# Stepwise mutation of a minibinder against a DUF3467 domain-containing protein

Target, a DUF3467 domain-containing protein from the Terrabacteria group: MSNPEKSRQIQIEAPKDLKPIYSNFAIIHHNYNELVIDFAHVMPNMPHAQVQTRIVLTPYHAKLLLQALTHNLQNYEKRFGEIKMQGTGLPKRPPMGFDPHQVH

Starting minibinder, 78 residues: SFVEEFRRELREIKREFREGGDPKEVLREAQKLFRKYGNSNPNMAAVQFLGSRERYSPEEKIQVYIQALELILDFLEQ

A model of the two together, with the target as the first chain:
């Protein structure tokens, strides 16, 4: 008899040849049915930037992704310290893009 | 219109950069434009992740901001 606890786990494996994409810019946008995330790599000396990948989520799945990311970052901060954000003192500004710094 | 105003402002920053405007001032203007338009549509938010590990000169940062602004404008023109 197989181990019931092991048979209940969902296992996700990346393909062996999966190449990561470096991205330094994103546009998040939605309509009623979909939330879409476009990732791009902007760099100097290029005539145009291109969207590298487009991720389409239902609004429900986007909300689940937000919750998972939030939890993962909370765990990260417990282990490695608070992630410091530039401009954190501007909670009610008009709509603006984000320009976060890298943590050392 | 809002999009037409954005297009004019972006065109002016690109012109100033091509004509040798002060790089620090042009960069400041590009960053101001990004703050103005990057989250100005309630259905859209733009996020730039440019960090300290990318050692760009002011001129190179201007180019990066112009590319980001062009992507936002392309979205708004759809």
């Amino acid at each position: 008899m197989s181990n019931p606890e092991k048979s209940r786990q969902i296992q996700i494996e990346a393909p062996k040849d999966l190449k990561p994409i470096y991205s330094n810019f994103a546009i998040i946008h939605h309509n009623y049915n979909e939330l879409v995330i476009d990732f791009a790599h902007v760099m100097p000396n290029m005539p145009h930037a291109q969207v590298q990948t487009r991720i389409v989520l239902t609004p429900y799945h986007a909300k689940l992704l937000l919750q998972a990311l939030t939890h993962n970052l909370q765990n990260y901060e417990k282990r490695f310290g608070e992630i410091k954000m530039q401009g954190t003192g501007l909670p009610k500004r008009p709509p603006m893009g984000f320009d976060p710094h890298q943590v050392h | 219109s809002f999009v037409e105003e954005f297009r004019r402002e972006l065109r002016e920053i690109k012109r100033e950069f091509r004509e040798g405007g002060d790089p620090k001032e042009v960069l400041r203007e590009a960053q101001k434009l990004f703050r103005k338009y990057g989250n100005s549509n309630p259905n859209m938010a733009a996020v730039q992740f440019l960090g300290s590990r990318e050692r760009y000169s002011p001129e190179e940062k201007i180019q990066v901001y112009i590319q980001a602004l062009e992507l936002i404008l392309d979205f708004l023109e759809q």

The site comprised a target strand, Asn24 to His30, and a neighbouring loop, Val42 to Val51. Binder strand 1 paired with the target strand through backbone hydrogen bonds, while binder helix 3 lay against the loop and target Phe25.

All structures and binding effects described here came from computational prediction, not laboratory measurement. Each step mutated the template, the best design up to that point, which was replaced only when a variant was predicted to improve on it.

## Step 1: Phe75Asn

Binder Phe75, in helix 3, rested against target His29. The variant was predicted to perform like the template. Asn75 touched target Ile27 instead, suggesting that an aromatic ring was dispensable here.

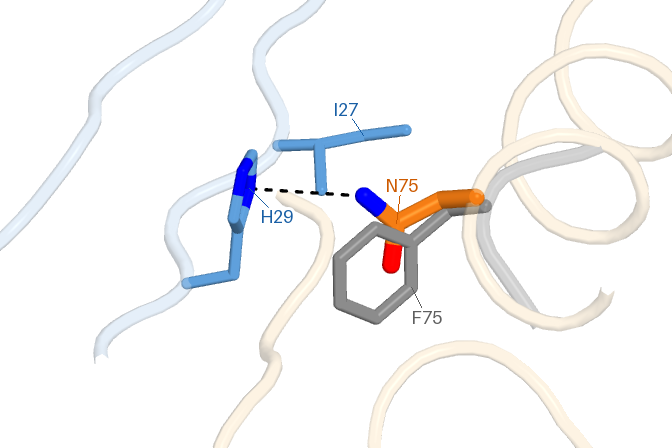
Phe75Asn with target Ile27 and His29, showing the old side chain in gray, the new one in orange and target residues in blue. Throughout, dashed lines are the polar contacts of just the one model drawn; only those that persist from model to model count as bonds in the text.

## Step 2: Gly51Ser

Gly51, in a binder loop, had no consistent target contact. Modelled against the target, the variant showed essentially no change in affinity. Ser51 only grazed target Tyr22, probably too lightly to matter.

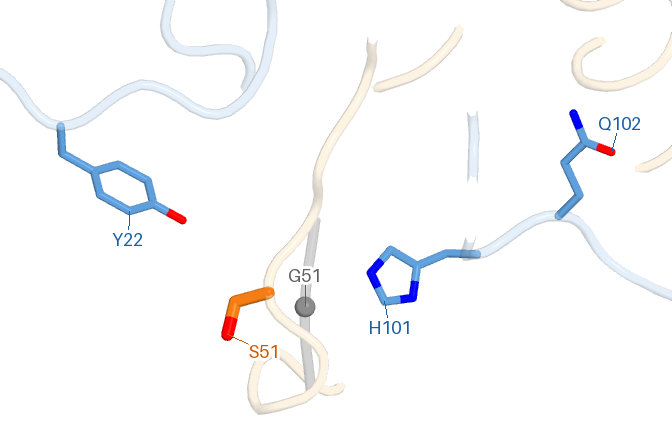
Gly51Ser with target Tyr22, His101 and Gln102.

## Step 3: Ala45Thr+Val64Met

Binder Ala45, in strand 1, paired with the backbone of target Ile28, and Val64, in helix 3, touched target Val42 and Met43. The binding prediction was a gain, and the variant became the template.

Thr45 kept the pairing, while Met64 extended its contacts to target Pro44. The binder shifted, and its Phe49 lost contact with target Ala26. Threonine suits strands, and the longer methionine may have covered the hydrophobic loop better, but neither mutation was tested alone.

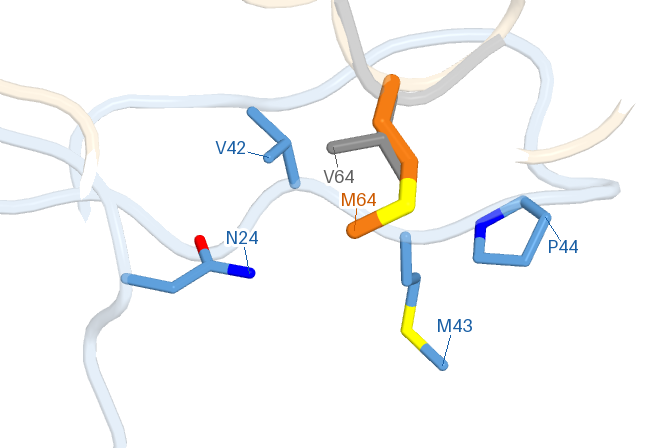
Val64Met with target Asn24, Val42, Met43 and Pro44.

## Step 4: Asn43Trp+Tyr56Gln

In the binder's loops, Asn43 lay against target His30 and hydrogen-bonded to it, and Tyr56 touched target Pro44. The computed result was a probable impairment, and the template was retained.

Trp43 kept the contact and backbone pairing with target His30 but lost the side-chain hydrogen bond. Gln56 made no lasting contact, and binder Phe49 parted from target Phe25. Either mutation could have been responsible.

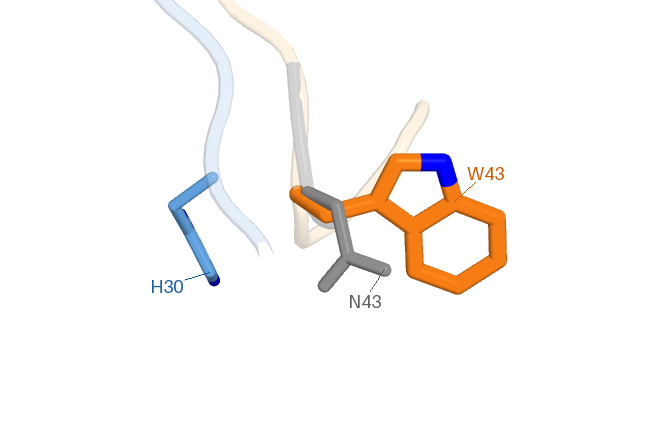
Asn43Trp with target His30, the old binder superimposed on the new pose.

## Step 5: Glu54Ser

Binder loop residue Glu54 had hydrogen-bonded to target Tyr22 in the starting design but had no stable partner in the current template. The variant roughly tied with the template on predicted affinity. Ser54 also stayed unengaged, consistent with a position outside the interface.

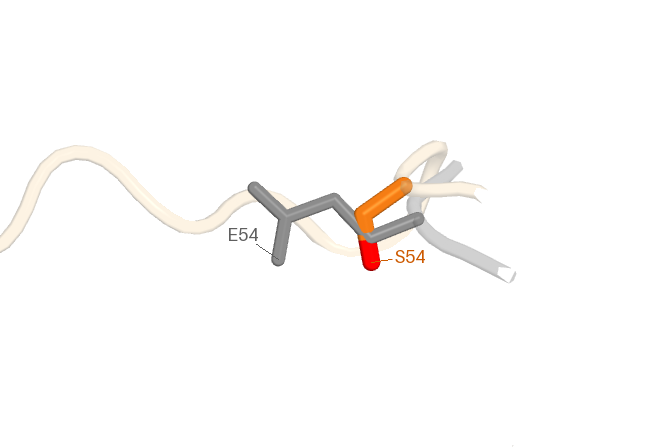
Glu54Ser, with no target residue near enough to be drawn.

## Step 6: Glu60Gln

Binder Glu60, in helix 3, leaned on target Pro44. In the prediction, the variant performed much like the template. The similarly shaped Gln60 preserved the contact, which apparently did not need a negative charge.

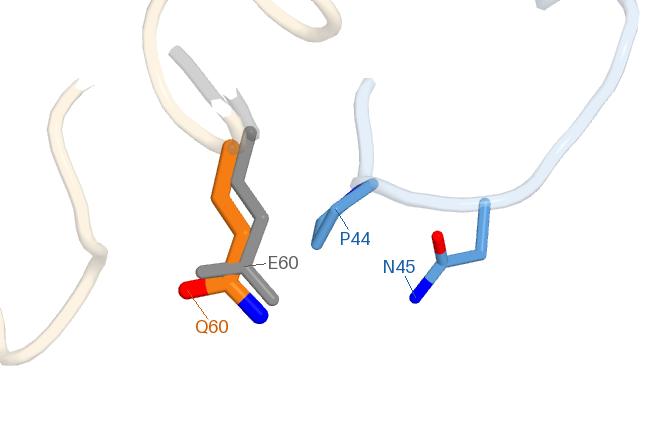
Glu60Gln with target Pro44 and Asn45.

## Step 7: Ser52Asp+Gln63Glu

Binder loop residue Ser52 touched and hydrogen-bonded to target Gln86. Gln63, in helix 3, met target Pro44 and hydrogen-bonded to the Asn45 backbone. Computed affinity was about unchanged.

Asp52 merely brushed target Gln86, whereas Glu63 kept the glutamine's contacts. The bond to Gln86 therefore seemed to contribute little.

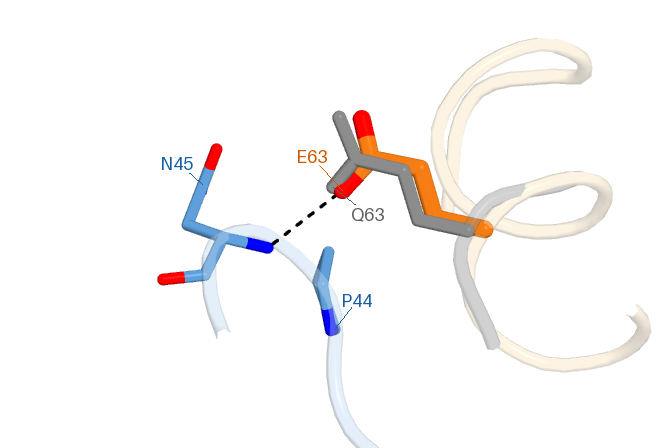
Gln63Glu with target Pro44 and Asn45.

## Step 8: Val47Ala

Binder Val47, in strand 1, paired with the backbone of target Ala26. The binding prediction was no appreciable change. Ala47 maintained the pairing, although binder Phe49 lost contact with target Ser23. The smaller side chain was probably tolerated because this position acted through its backbone.

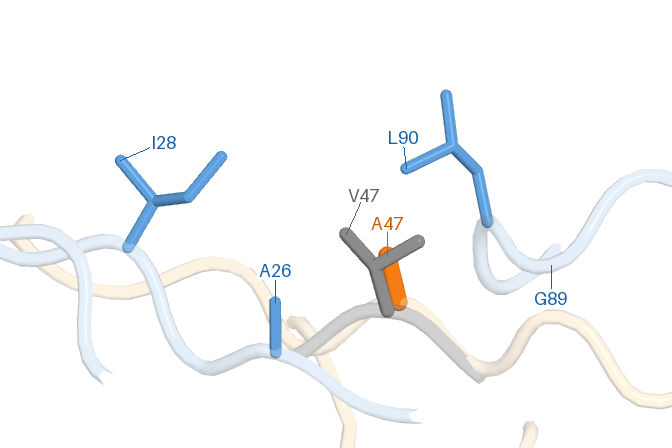
Val47Ala with target Ala26, Ile28, Gly89 and Leu90.

## Step 9: Ala46Glu+Leu71Glu

Binder Ala46, in strand 1, and Leu71, in helix 3, both touched target Phe25, and Leu71 also reached target Ala49 and Gln50. Modelling indicated a severe impairment, and the pair was discarded.

The variant could not be placed reliably on the target, so its contacts were unknown. Burying negative charges around a hydrophobic ring would plausibly be costly, although the share of each mutation was unresolved.

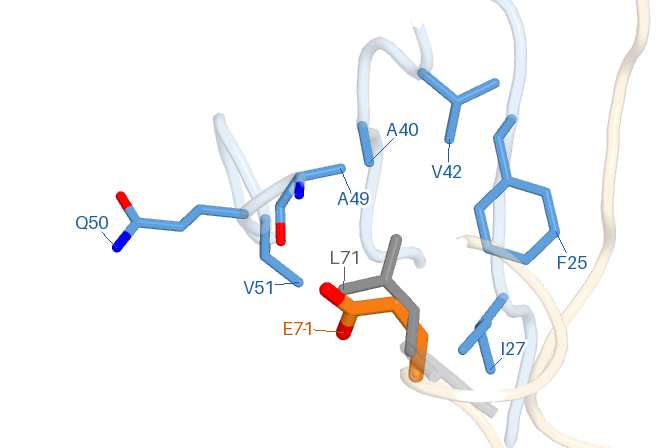
Leu71Glu, superimposed on the earlier design's pose, with target Phe25, Ile27, Ala40, Val42, Ala49, Gln50 and Val51.

## Step 10: Thr45Lys+Gln67Asn

Binder Thr45 paired with target Ile28. Gln67, in helix 3, touched target Val42 and Ala49 and hydrogen-bonded to the backbone of target Met43 and Met46. The variant lost to the template on predicted affinity.

Both positions kept their hydrogen bonds, but Asn67 no longer reached target Val42 or Ala49, and binder Gln63 lost its bond to target Asn45. Looser contact with the loop, or lysine's weaker preference for strands, may have contributed.

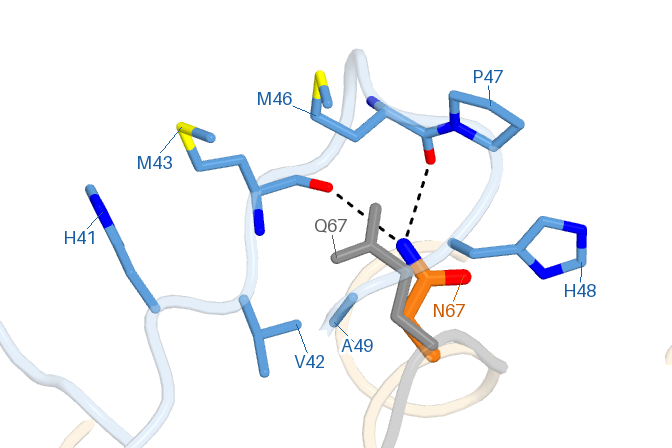
Gln67Asn with target residues including Val42, Met43, Met46 and Ala49.

## Step 11: Ser52Asp

Binder Ser52, the hydrogen-bond partner of target Gln86, was next mutated alone. The predicted effect was roughly neutral. Asp52 held no persistent contact, again suggesting that the interaction with Gln86 was expendable.

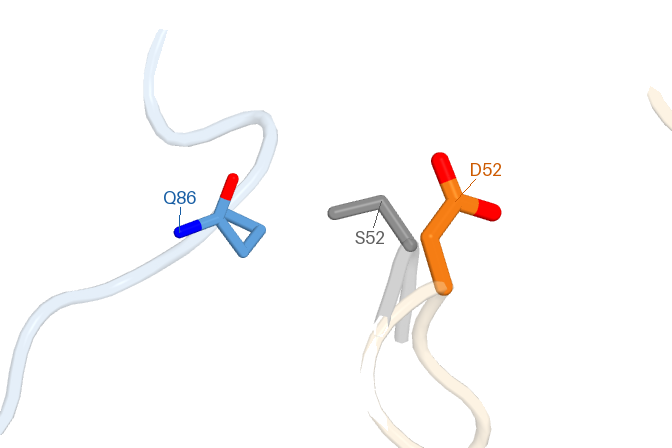
Ser52Asp with target Gln86.

## Step 12: Glu60Val

Binder Glu60 still lay against target Pro44. The variant was predicted to underperform the template.

Val60 kept that contact, but binder Tyr56 and Gln63 lost theirs with Pro44, and binder Met64 separated from target Met43. Because glutamine had been tolerated, the likely cause was valine's short, branched shape, which is less suited to helices, rather than the loss of charge.

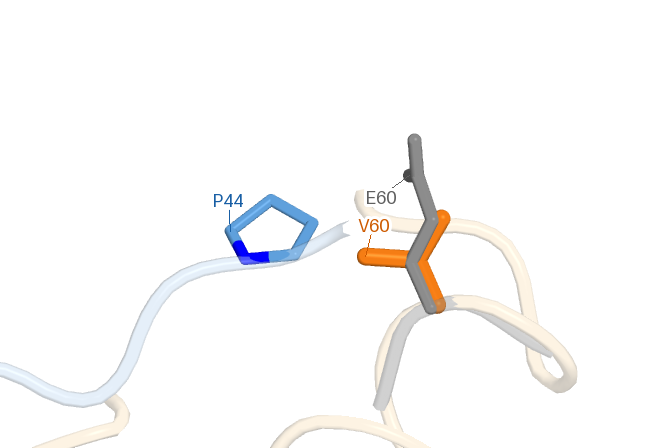
Glu60Val with target Pro44, the old binder superimposed on the new pose.

## Step 13: Met64Gly

Binder Met64 covered target Val42, Met43 and Pro44. The variant showed a loss in computed affinity.

Gly64 only skimmed target Val42 and Pro44. Binder Gln67 gained contact with target His48, but Gln63 lost its bond to the target Asn45 backbone. Removing the side chain probably uncovered the hydrophobic patch and may also have loosened helix 3.

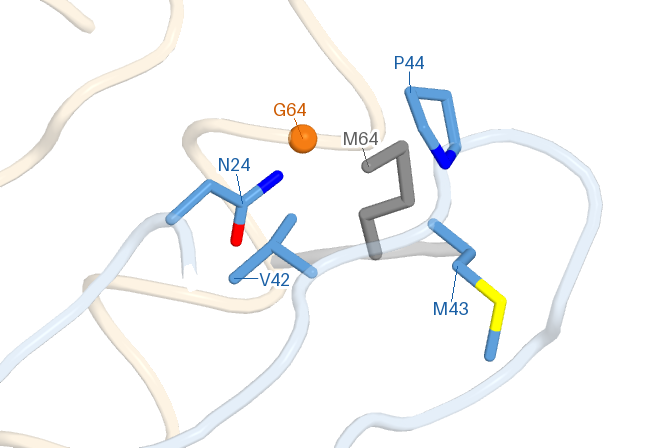
Met64Gly with target Asn24, Val42, Met43 and Pro44.

## Step 14: Phe49Tyr+Gln67Ala

Binder Phe49, in strand 1, lay along target Ser23, Asn24 and Phe25 and paired with the Asn24 backbone. Binder Gln67 engaged target Val42, Met43, Met46 and Ala49. The binding prediction was little or no change, so the template stood.

Tyr49 added a hydrogen bond to target Ser23, and binder Gln63 gained one to target Asn45. Ala67 retained only the Val42 contact. Either the new bonds offset the losses, or Gln67 mattered less than its contacts implied.

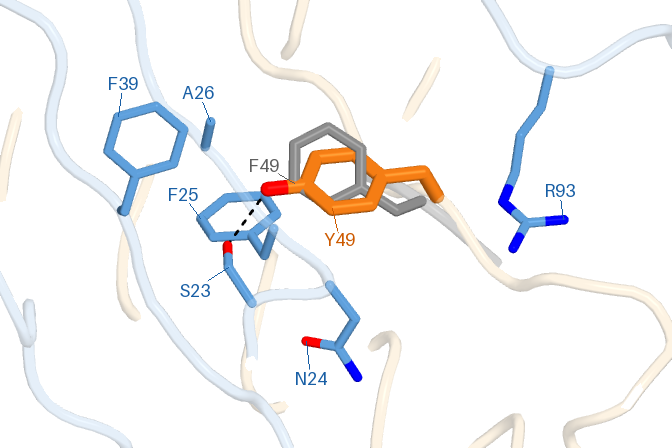
Phe49Tyr with target residues including Ser23, Asn24 and Phe25, the old binder superimposed on the new pose.

## Step 15: Gln48Leu

Binder Gln48, in strand 1, made only glancing contact with target Asn24 and Phe25. The computed result was a probable improvement, and the mutation was carried forward.

Leu48 settled against target Phe25, while binder Phe49 lost contact with target Ser23. A nonpolar side chain probably complemented the aromatic ring better than the polar amide had.

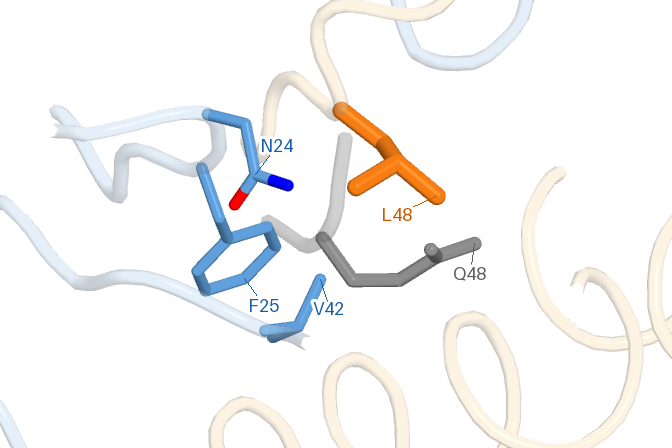
Gln48Leu with target Asn24, Phe25 and Val42.

## Step 16: Phe49Asp

In the new template, binder Phe49 touched target Asn24 and Phe25 and paired with the Asn24 backbone. The variant won on predicted affinity and replaced the template.

Asp49 kept the interactions with Asn24 but not Phe25. Binder Arg53 gained contact with target Tyr22, and binder Ile72 lost contact with target Phe25. A small polar residue may have suited the surroundings of Asn24, but the contacts did not clearly explain the gain.

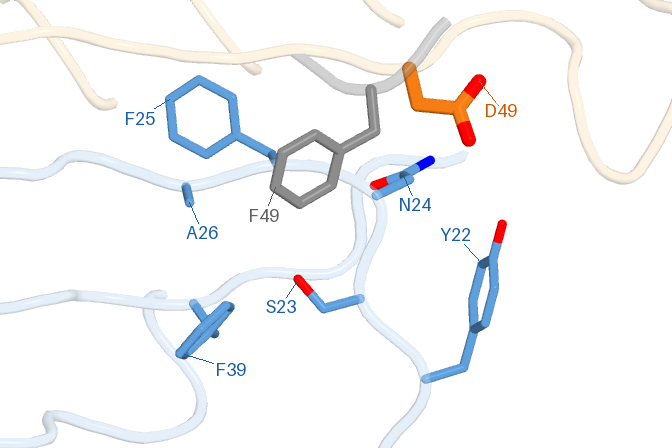
Phe49Asp with target Tyr22, Ser23, Asn24, Phe25, Ala26 and Phe39.

## Ala45Thr+Gln48Leu+Phe49Asp+Val64Met

Best design overall: SFVEEFRRELREIKREFREGGDPKEVLREAQKLFRKYGNSNPNMTAVLDLGSRERYSPEEKIQMYIQALELILDFLEQ

This design was predicted to bind far better than the starting minibinder, and its interface was modelled with confidence.

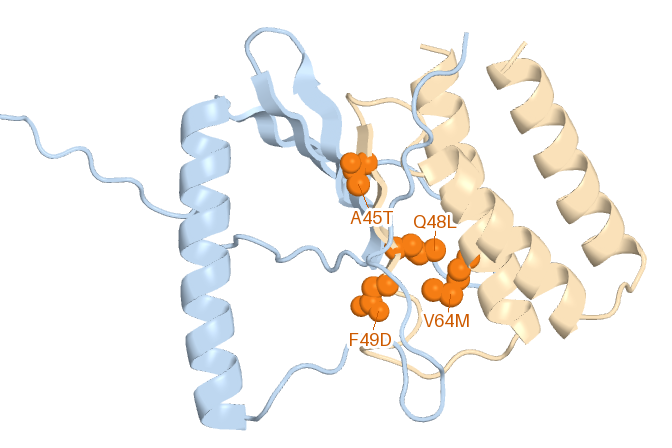
The whole final complex, with the target in pale blue, the binder in pale orange and the side chains that differ from the start as orange spheres.

## What the predictions favored

The predictions favored a binder whose positions 43, 45, 47 and 49 paired with the backbone of target His30, Ile28, Ala26 and Asn24, respectively. Position 47 tolerated alanine, and aspartate was preferred to phenylalanine at 49 with Leu48 present. Around target Phe25, the favored side chains were nonpolar: binder Phe34, Ala46, Leu48, Ala68 and Leu71. At the target loop, the best design placed methionine at 64, supported by Tyr56, Gln63 and Gln67, while position 60 accepted glutamate or glutamine. The mutations tried at binder positions 51, 52, 54 and 75 made little predicted difference.

The change most strongly disfavored was the introduction of glutamates at both 46 and 71, beside target Phe25. The predictions also argued against glycine at 64, valine at 60, and the combinations Asn43Trp+Tyr56Gln and Thr45Lys+Gln67Asn, all of which gave up contacts with the target loop.